The target is the ribosome-associated translation inhibitor RaiA from Gemmatimonadetes.

Target sequence: MRTIVTARNTDVSDIREIIEARFTNLTRFEPRASKAEIVFTGEKTQVRAAAVISVDRARPVHGEAAGPDARTALDRLADKLGNQLRRNHDRYNEHSAPPMDELFGNPFEAGGEAG

Starting minibinder sequence: EISVTDIVLEIAKNLSPEEKGKFKKVAKKMANIYFNDDDGDDDDDEDEEDIDFDDEPVMLFLERAEANGISKDYALAMLGIIWRFFLGDDEEEQ

Predicted complex (target, then binder):
């Protein structure tokens, strides 16, 4: 998974590896998670974190959390996103198998036009 | 690689105050859609058609995101985040 991290009014460079590791670990719940963009903003007494995760062939997953520091905000954010990814993944596996696109029809039959 | 955050800020920087207000209105609506505390997806009154994509800044934003391989839904969710974190209520002096 590719991660992009932006921070305002706080420095998260000391936990950059932890951010990337926590978000990369989320792919264990949803292997189709391909990209995440994470934003931190510092306030006087807390840090807020939010992210959107791109999931191939599915709606993106998103969440927001806060904590007294960036590490706590990150942990809470990742837990929320992990729960959402796990729930969404279980729904697809339980009701609709991957060949759902054959049932509903993806109009890719007109391929051959690159880019 | 260009982030959605960079795209939003670059576009907002080039807007007139009136256009910036329209862009913010869309961003605020996206924040409500993506980050309200609804615990289900069957109880949302989502009105995607209420979002005026006729506004040139919004169309430009979505075209930029697509040109960088960023899906529309992802870009709109990030727009809501950036509004709350960078342009929202962090400096409430009024």
């Amino acid at each position: 998974m590719r991660t992009i991290v932006t921070a305002r009014n706080t420095d998260v460079s000391d936990i950059r590896e932890i951010i990337e590791a926590r978000f990369t670990n989320l792919t264990r719940f949803e292997p189709r998670a391909s990209k995440a963009e994470i934003v931190f903003t510092g306030e006087k007494t807390q840090v807020r974190a939010a992210a959107v995760i791109s999931v191939d062939r599915a709606r993106p997953v998103h969440g927001e959390a806060a904590g007294p520091d960036a590490r706590t905000a990150l942990d809470r954010l990742a837990d929320k996103l992990g729960n959402q990814l796990r729930r969404n993944h279980d729904r697809y596996n339980e009701h609709s198998a991957p060949p759902m696109d054959e049932l509903f029809g993806n109009p890719f039959e007109a391929g051959g036009e690159a880019g | 690689e260009i982030s959605v955050t960079d795209i939003v800020l670059e576009i907002a920087k080039n807007l007139s105050p009136e256009e910036k207000g329209k862009f913010k209105k869309v961003a605020k609506k996206m924040a409500n859609i993506y980050f309200n505390d609804d615990d289900g997806d069957d109880d949302d009154d989502e009105d995607e058609e209420d979002i005026d994509f006729d506004d040139e800044p919004v169309m430009l934003f979505l075209e930029r995101a697509e040109a960088n391989g960023i899906s529309k839904d992802y870009a709109l969710a990030m727009l809501g985040i950036i509004w709350r974190f960078f342009l929202g209520d962090d400096e409430e002096e009024q």

None of these binders has been made or assayed, so every structure and binding effect is a prediction.

Candidate 1 changes D to E at position 73, A to I at 77 and F to L at 86, all in binder helix 5. The original residues touch target P60, V52 and the R8/V39 pair, respectively. The set is predicted to be advantageous and becomes the current lead. E73 adds a salt bridge to target R59, I77 extends to target P60 and H62, and L86 meets target T6 and V39 and forms a backbone hydrogen bond with R8. Longer reach at 73 and 77 may help, though the effects cannot be separated.

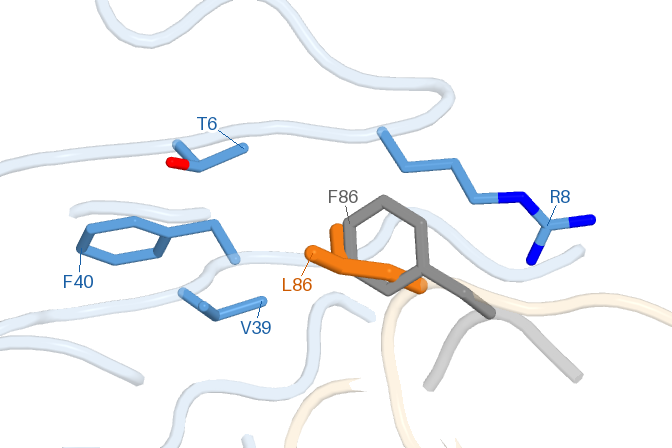
F to L at position 86, with the old side chain in gray, the new one in orange and target T6, R8, V39 and F40 in blue. Here and below, any dashes link polar atoms that lie close in one sampled model; the text counts only contacts that most of the models share.

Candidate 2 changes E to R at position 92, a helix 6 site with no lasting target contact. It is superior by the score and is carried forward. R92 also stays off the target, so contacts do not explain the gain.

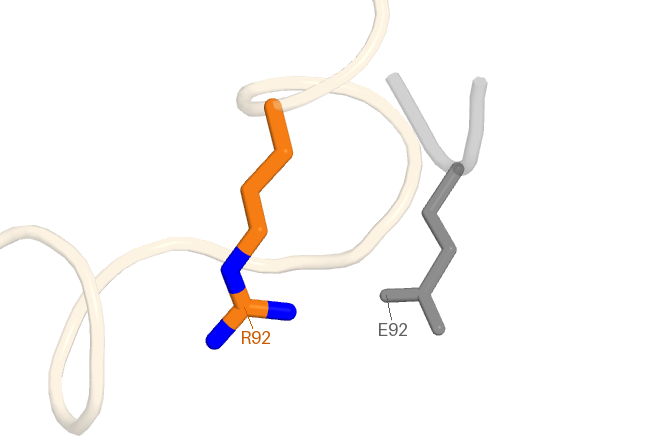
E to R at position 92, with the old binder overlaid on the new pose and no target residue nearby.

Candidate 3 changes I to M at position 77, F to H at 85 and G to D at 88. I77 rests on target V52, P60 and H62, F85 lies against target R48, A50 and E64, and G88 grazes target R8. The result is a poorer predicted binder than the current lead. M77 keeps the same partners, H85 trades target E64 for V39 and added contact with T41, and D88 loses touch. A polar histidine may suit this partly hydrophobic patch less well, but either other substitution could be responsible.

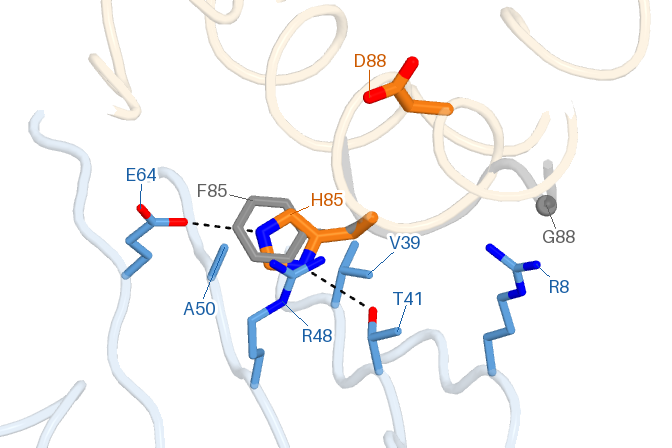
F to H at position 85 and G to D at 88, with target R8, V39, T41, R48, A50 and E64.

Candidate 4 changes E to D at position 1, Y to W at 34 and D to E at 37. E1 pairs with target R2 and K35, Y34 lies on target H62, and D37 sits near the like-charged target E64. The substitutions are predicted to be tolerated, without benefit, and are not kept. D1 retains only the R2 salt bridge, W34 preserves the H62 contacts, and binder E37 leaves the interface. Lost attraction and relieved repulsion may cancel.

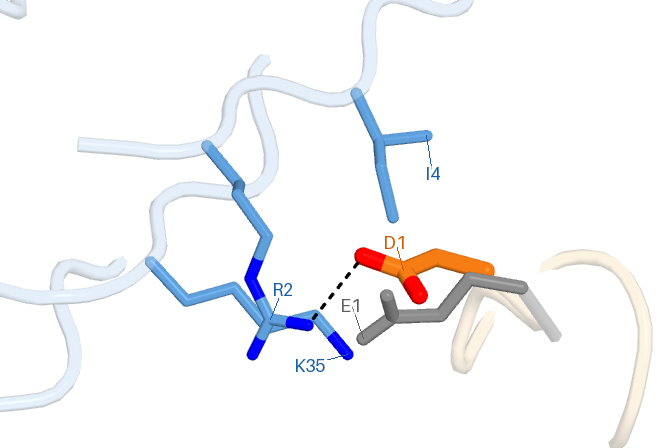
E to D at position 1, with target R2, I4 and K35.

Candidate 5 changes E to R at position 1, Y to T at 34 and F to Y at 35. E1 bridges to target R2 and K35, while the two helix 2 aromatics cover target H62, G63 and E64. This is computed to be strongly unfavorable. R1 faces the positive target R2, T34 and Y35 only skim the strand, and the backbone hydrogen bond to target H62 disappears. Both repulsion and lost packing plausibly contribute.

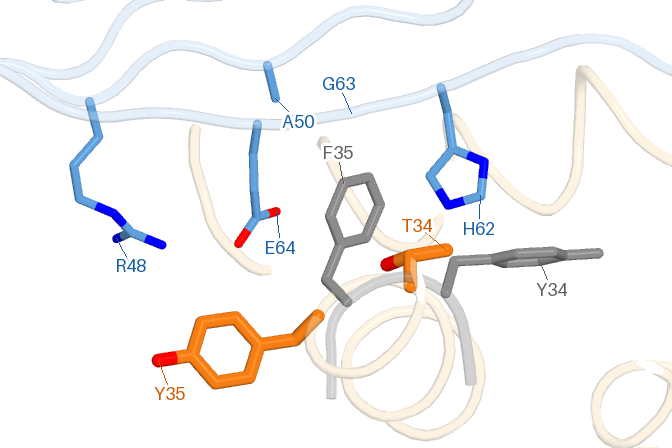
F to Y at position 35 and Y to T at 34, with target R48, A50, H62, G63 and E64.

Candidate 6 changes D to L at position 45, in helix 3 and off the interface. It is level with the current lead by the score and is set aside. L45 finds no partner either, although binder I81 gains contact with target V52.

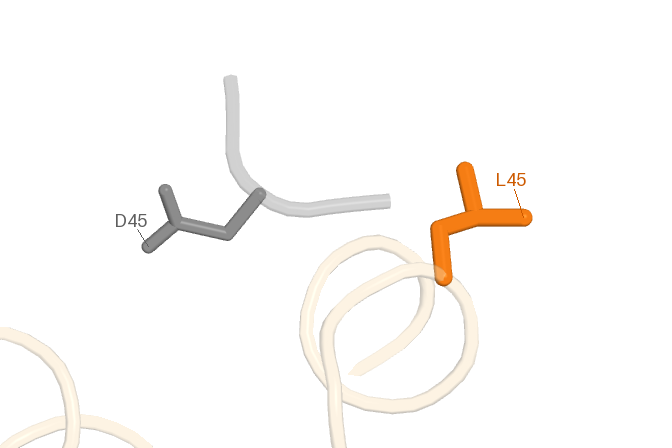
D to L at position 45, with the old binder overlaid on the new pose and no target residue in range.

Candidate 7 changes S to P at position 3, Y to R at 74 and E to L at 91. S3 touches target I4, and E91 has no steady partner. Y74 hydrogen-bonds to the backbone of target E37 and covers V52, I53, S54 and P60. The combination is predicted to be damaging. P3 and L91 behave like their predecessors. R74 gains a salt bridge to target E37 and a hydrogen bond to S54, but packs only against V52 and approaches the positive K35. Those costs may outweigh the new bonds.

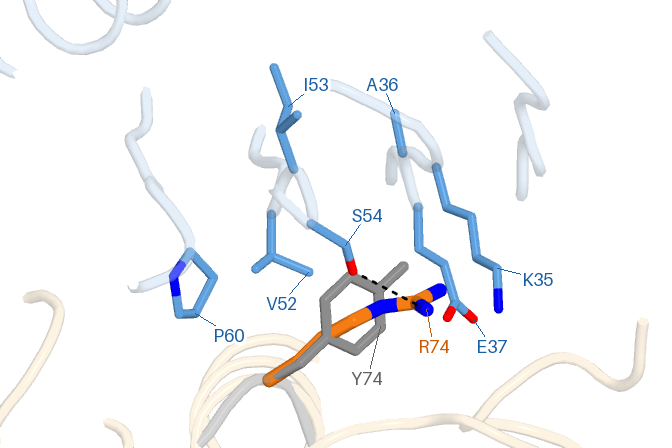
Y to R at position 74, with target K35, E37, V52, I53, S54 and P60.

Candidate 8 changes V to D at position 4, T to Y at 5 and F to L at 85. V4 leans on target E37 and forms a backbone hydrogen bond with it, T5 brushes the same residue, and F85 contacts target R48, A50 and E64. The design is far inferior by the score. D4 pairs with target K35 but brings negative charge beside E37, Y5 reaches target T6 and V39, and L85 meets target V39, T41 and R48. Binder Y74 loses its hold on target E37, I53 and S54, suggesting that the helix 1 substitutions disturb this region.

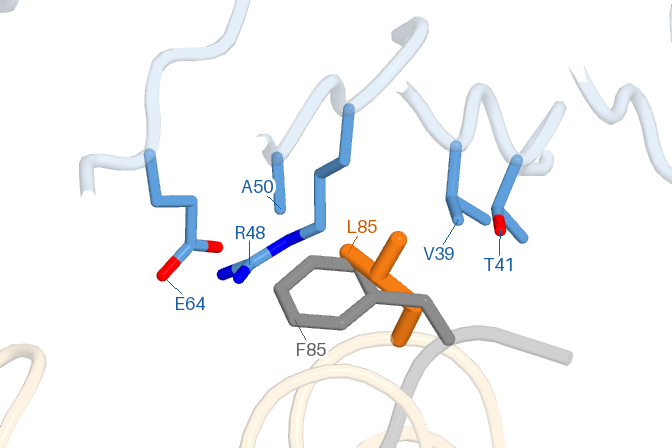
F to L at position 85, with target V39, T41, R48, A50 and E64.

Candidate 9 changes D to L at position 45, E to K at 49 and F to L at 85. Neither acid has a steady target contact, while F85 sits on target R48, A50 and E64, with a backbone hydrogen bond to T41. This is a better predicted binder, and all three substitutions enter the current lead. L85 keeps that bond and fits against target V39, T41, R48, A49 and A50, while L86 adds packing with target R8. Leucine may suit this surface, which would point to helix 1 for the loss in candidate 8, but the distant charge changes could also matter.

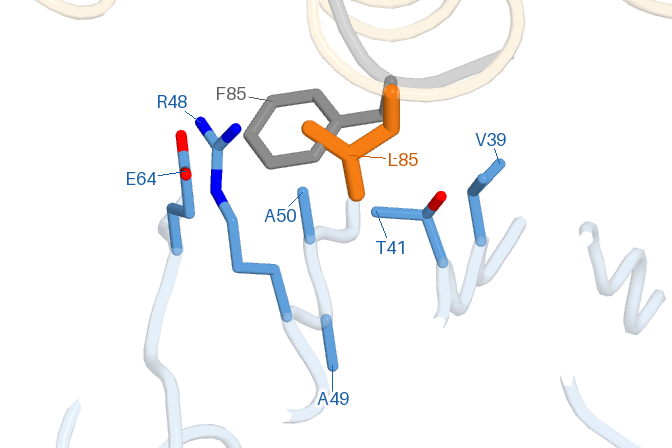
F to L at position 85, with target V39, T41, R48, A49, A50 and E64.

Candidate 10 changes L to F at position 87, a loop residue that just reaches target R8. The substitution is computed to be unfavorable. F87 makes the same marginal contact, leaving the cause unclear.

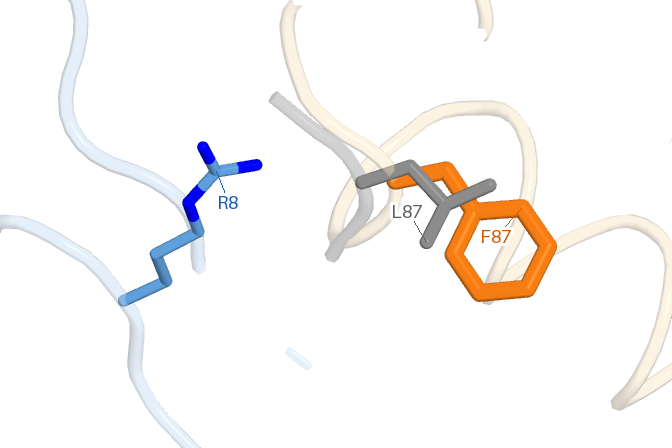
L to F at position 87, with target R8.

Candidate 11 changes E to K at position 66, a helix 4 residue outside the interface. The charge reversal is predicted to be neutral and is not adopted. K66 likewise has no stable target partner.

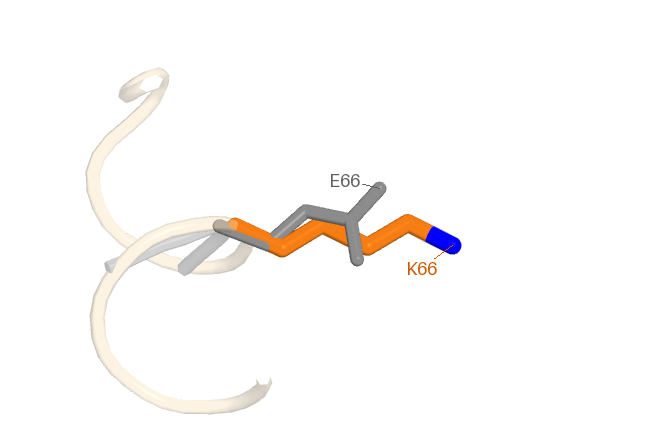
E to K at position 66, with no target residue close enough to show.

Candidate 12 changes E to S at position 1, D to P at 41 and Y to H at 74. E1 pairs with target R2, D41 is off the interface, and Y74 spans target E37, V52, I53, S54 and P60. The set is predicted to be tolerated, and the current lead stands. S1 loses the salt bridge and P41 stays clear, while binder I2 gains a backbone hydrogen bond to target K35. H74 touches target V52 and hydrogen-bonds to E37 and S54, so another polar ring may be able to stand in for tyrosine.

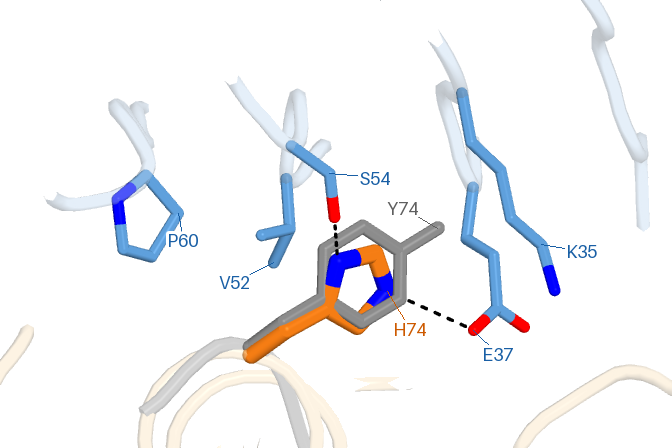
Y to H at position 74, with the old binder overlaid on the new pose beside target K35, E37, V52, S54 and P60.

Candidate 13 changes K to L at position 72, which lies in helix 5 but does not engage the target. It is about equal by the score and is not retained. L72 also makes no lasting contact, which may be why little changes.

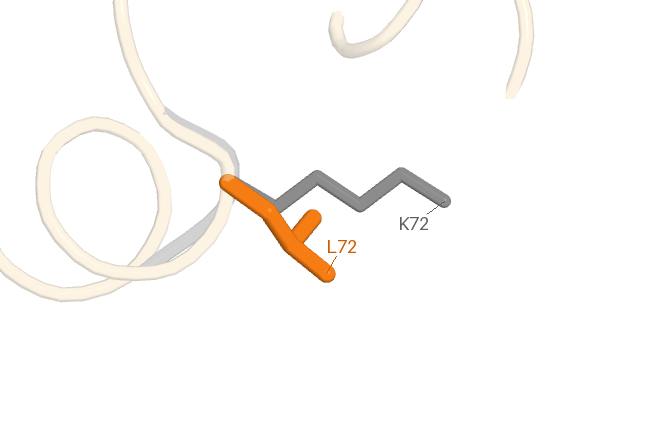
K to L at position 72, with no target residue nearby.

Candidate 14 changes L to E at position 87, where the leucine lightly touches target R8. It is a poorer predicted binder. E87 forms no steady contact, despite the arginine's opposite charge. Since phenylalanine also loses ground here, leucine may support the local loop shape.

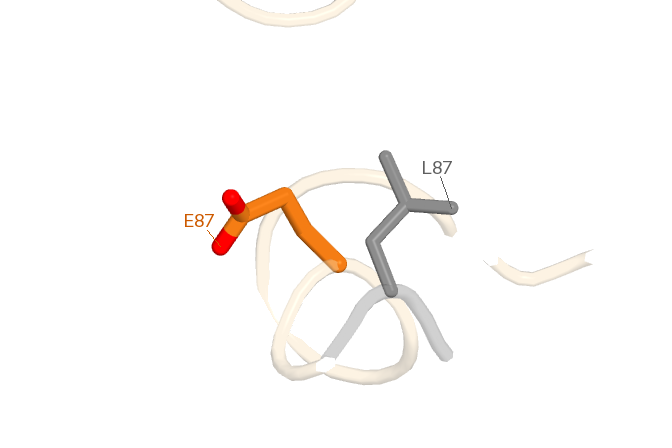
L to E at position 87, with target R8.

Candidate 15 changes I to M at position 2, E to Y at 73 and Y to K at 74. I2 grazes target I4 and K35, E73 pairs with target R59, and Y74 links the target's E37 backbone to the patch around V52. The set is predicted to be severely damaging. M2 loses contact, and Y73 lies on target R59 and P60 without a salt bridge. K74 reaches target V52 and S54 but gives up the E37 bond and nears K35. As with arginine, replacing the ring with a positive chain is a likely contributor.

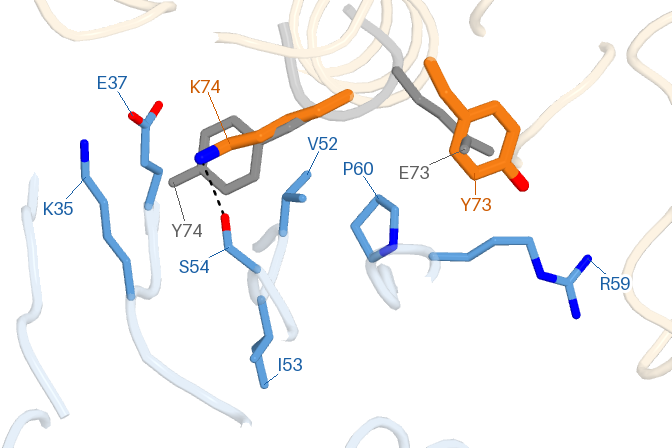
Y to K at position 74 and E to Y at 73, with target K35, E37, V52, S54, R59 and P60.

Candidate 16 changes I to Y at position 70, a loop residue in faint contact with target K35. It is computed to make little difference and is dropped. Y70 skims target I4, K35 and E37, probably too lightly to help, although binder Y74 gains a hydrogen bond to target E37.

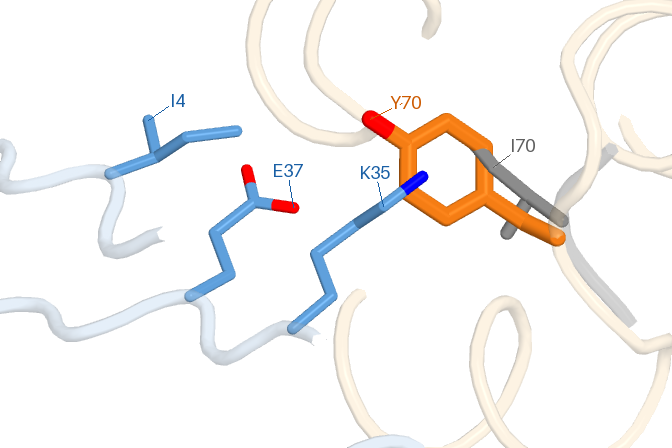
I to Y at position 70, with target I4, K35 and E37.

The best design combines candidates 1, 2 and 9. It is a far better predicted binder than the start, and its interface is modelled with confidence.

Final sequence: EISVTDIVLEIAKNLSPEEKGKFKKVAKKMANIYFNDDDGDDDDLEDEKDIDFDDEPVMLFLERAEANGISKEYALIMLGIIWRLLLGDDEREQ

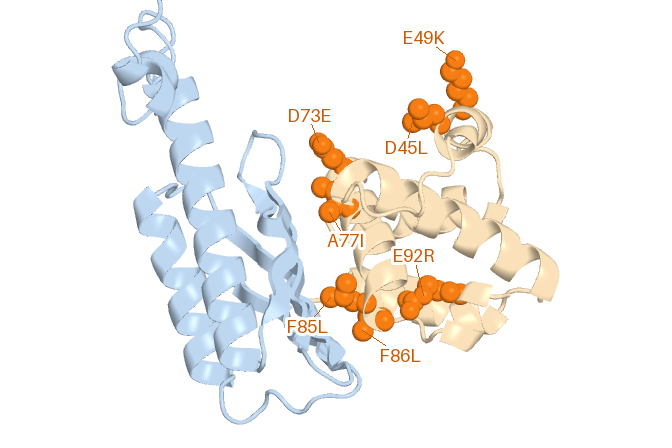
The final complex, with the target in pale blue, the binder in pale orange and side chains that differ from the start as orange spheres.

The predictions favor a hydrophobic helix face laid across the target's strands, with binder I77, M78, I81, L85 and L86 covering the surface around target V39, A50 and V52. Position 74 appears to need a hydrogen-bonding ring such as tyrosine or histidine. An aromatic at 34 and phenylalanine at 35 cover target H62 to E64, while binder V4 and T5 hydrogen-bond to target E37. Around this core, the favored design pairs acids at positions 1 and 73 with target R2 and R59, and binder R84 with target E64.

The predictions argue against replacing L87 with phenylalanine or glutamate. On the less certain evidence of combined substitutions, they also discourage positive charge at 1 or 74, an acid at 4, histidine at 85 and loss of the aromatic packing at 34 and 35.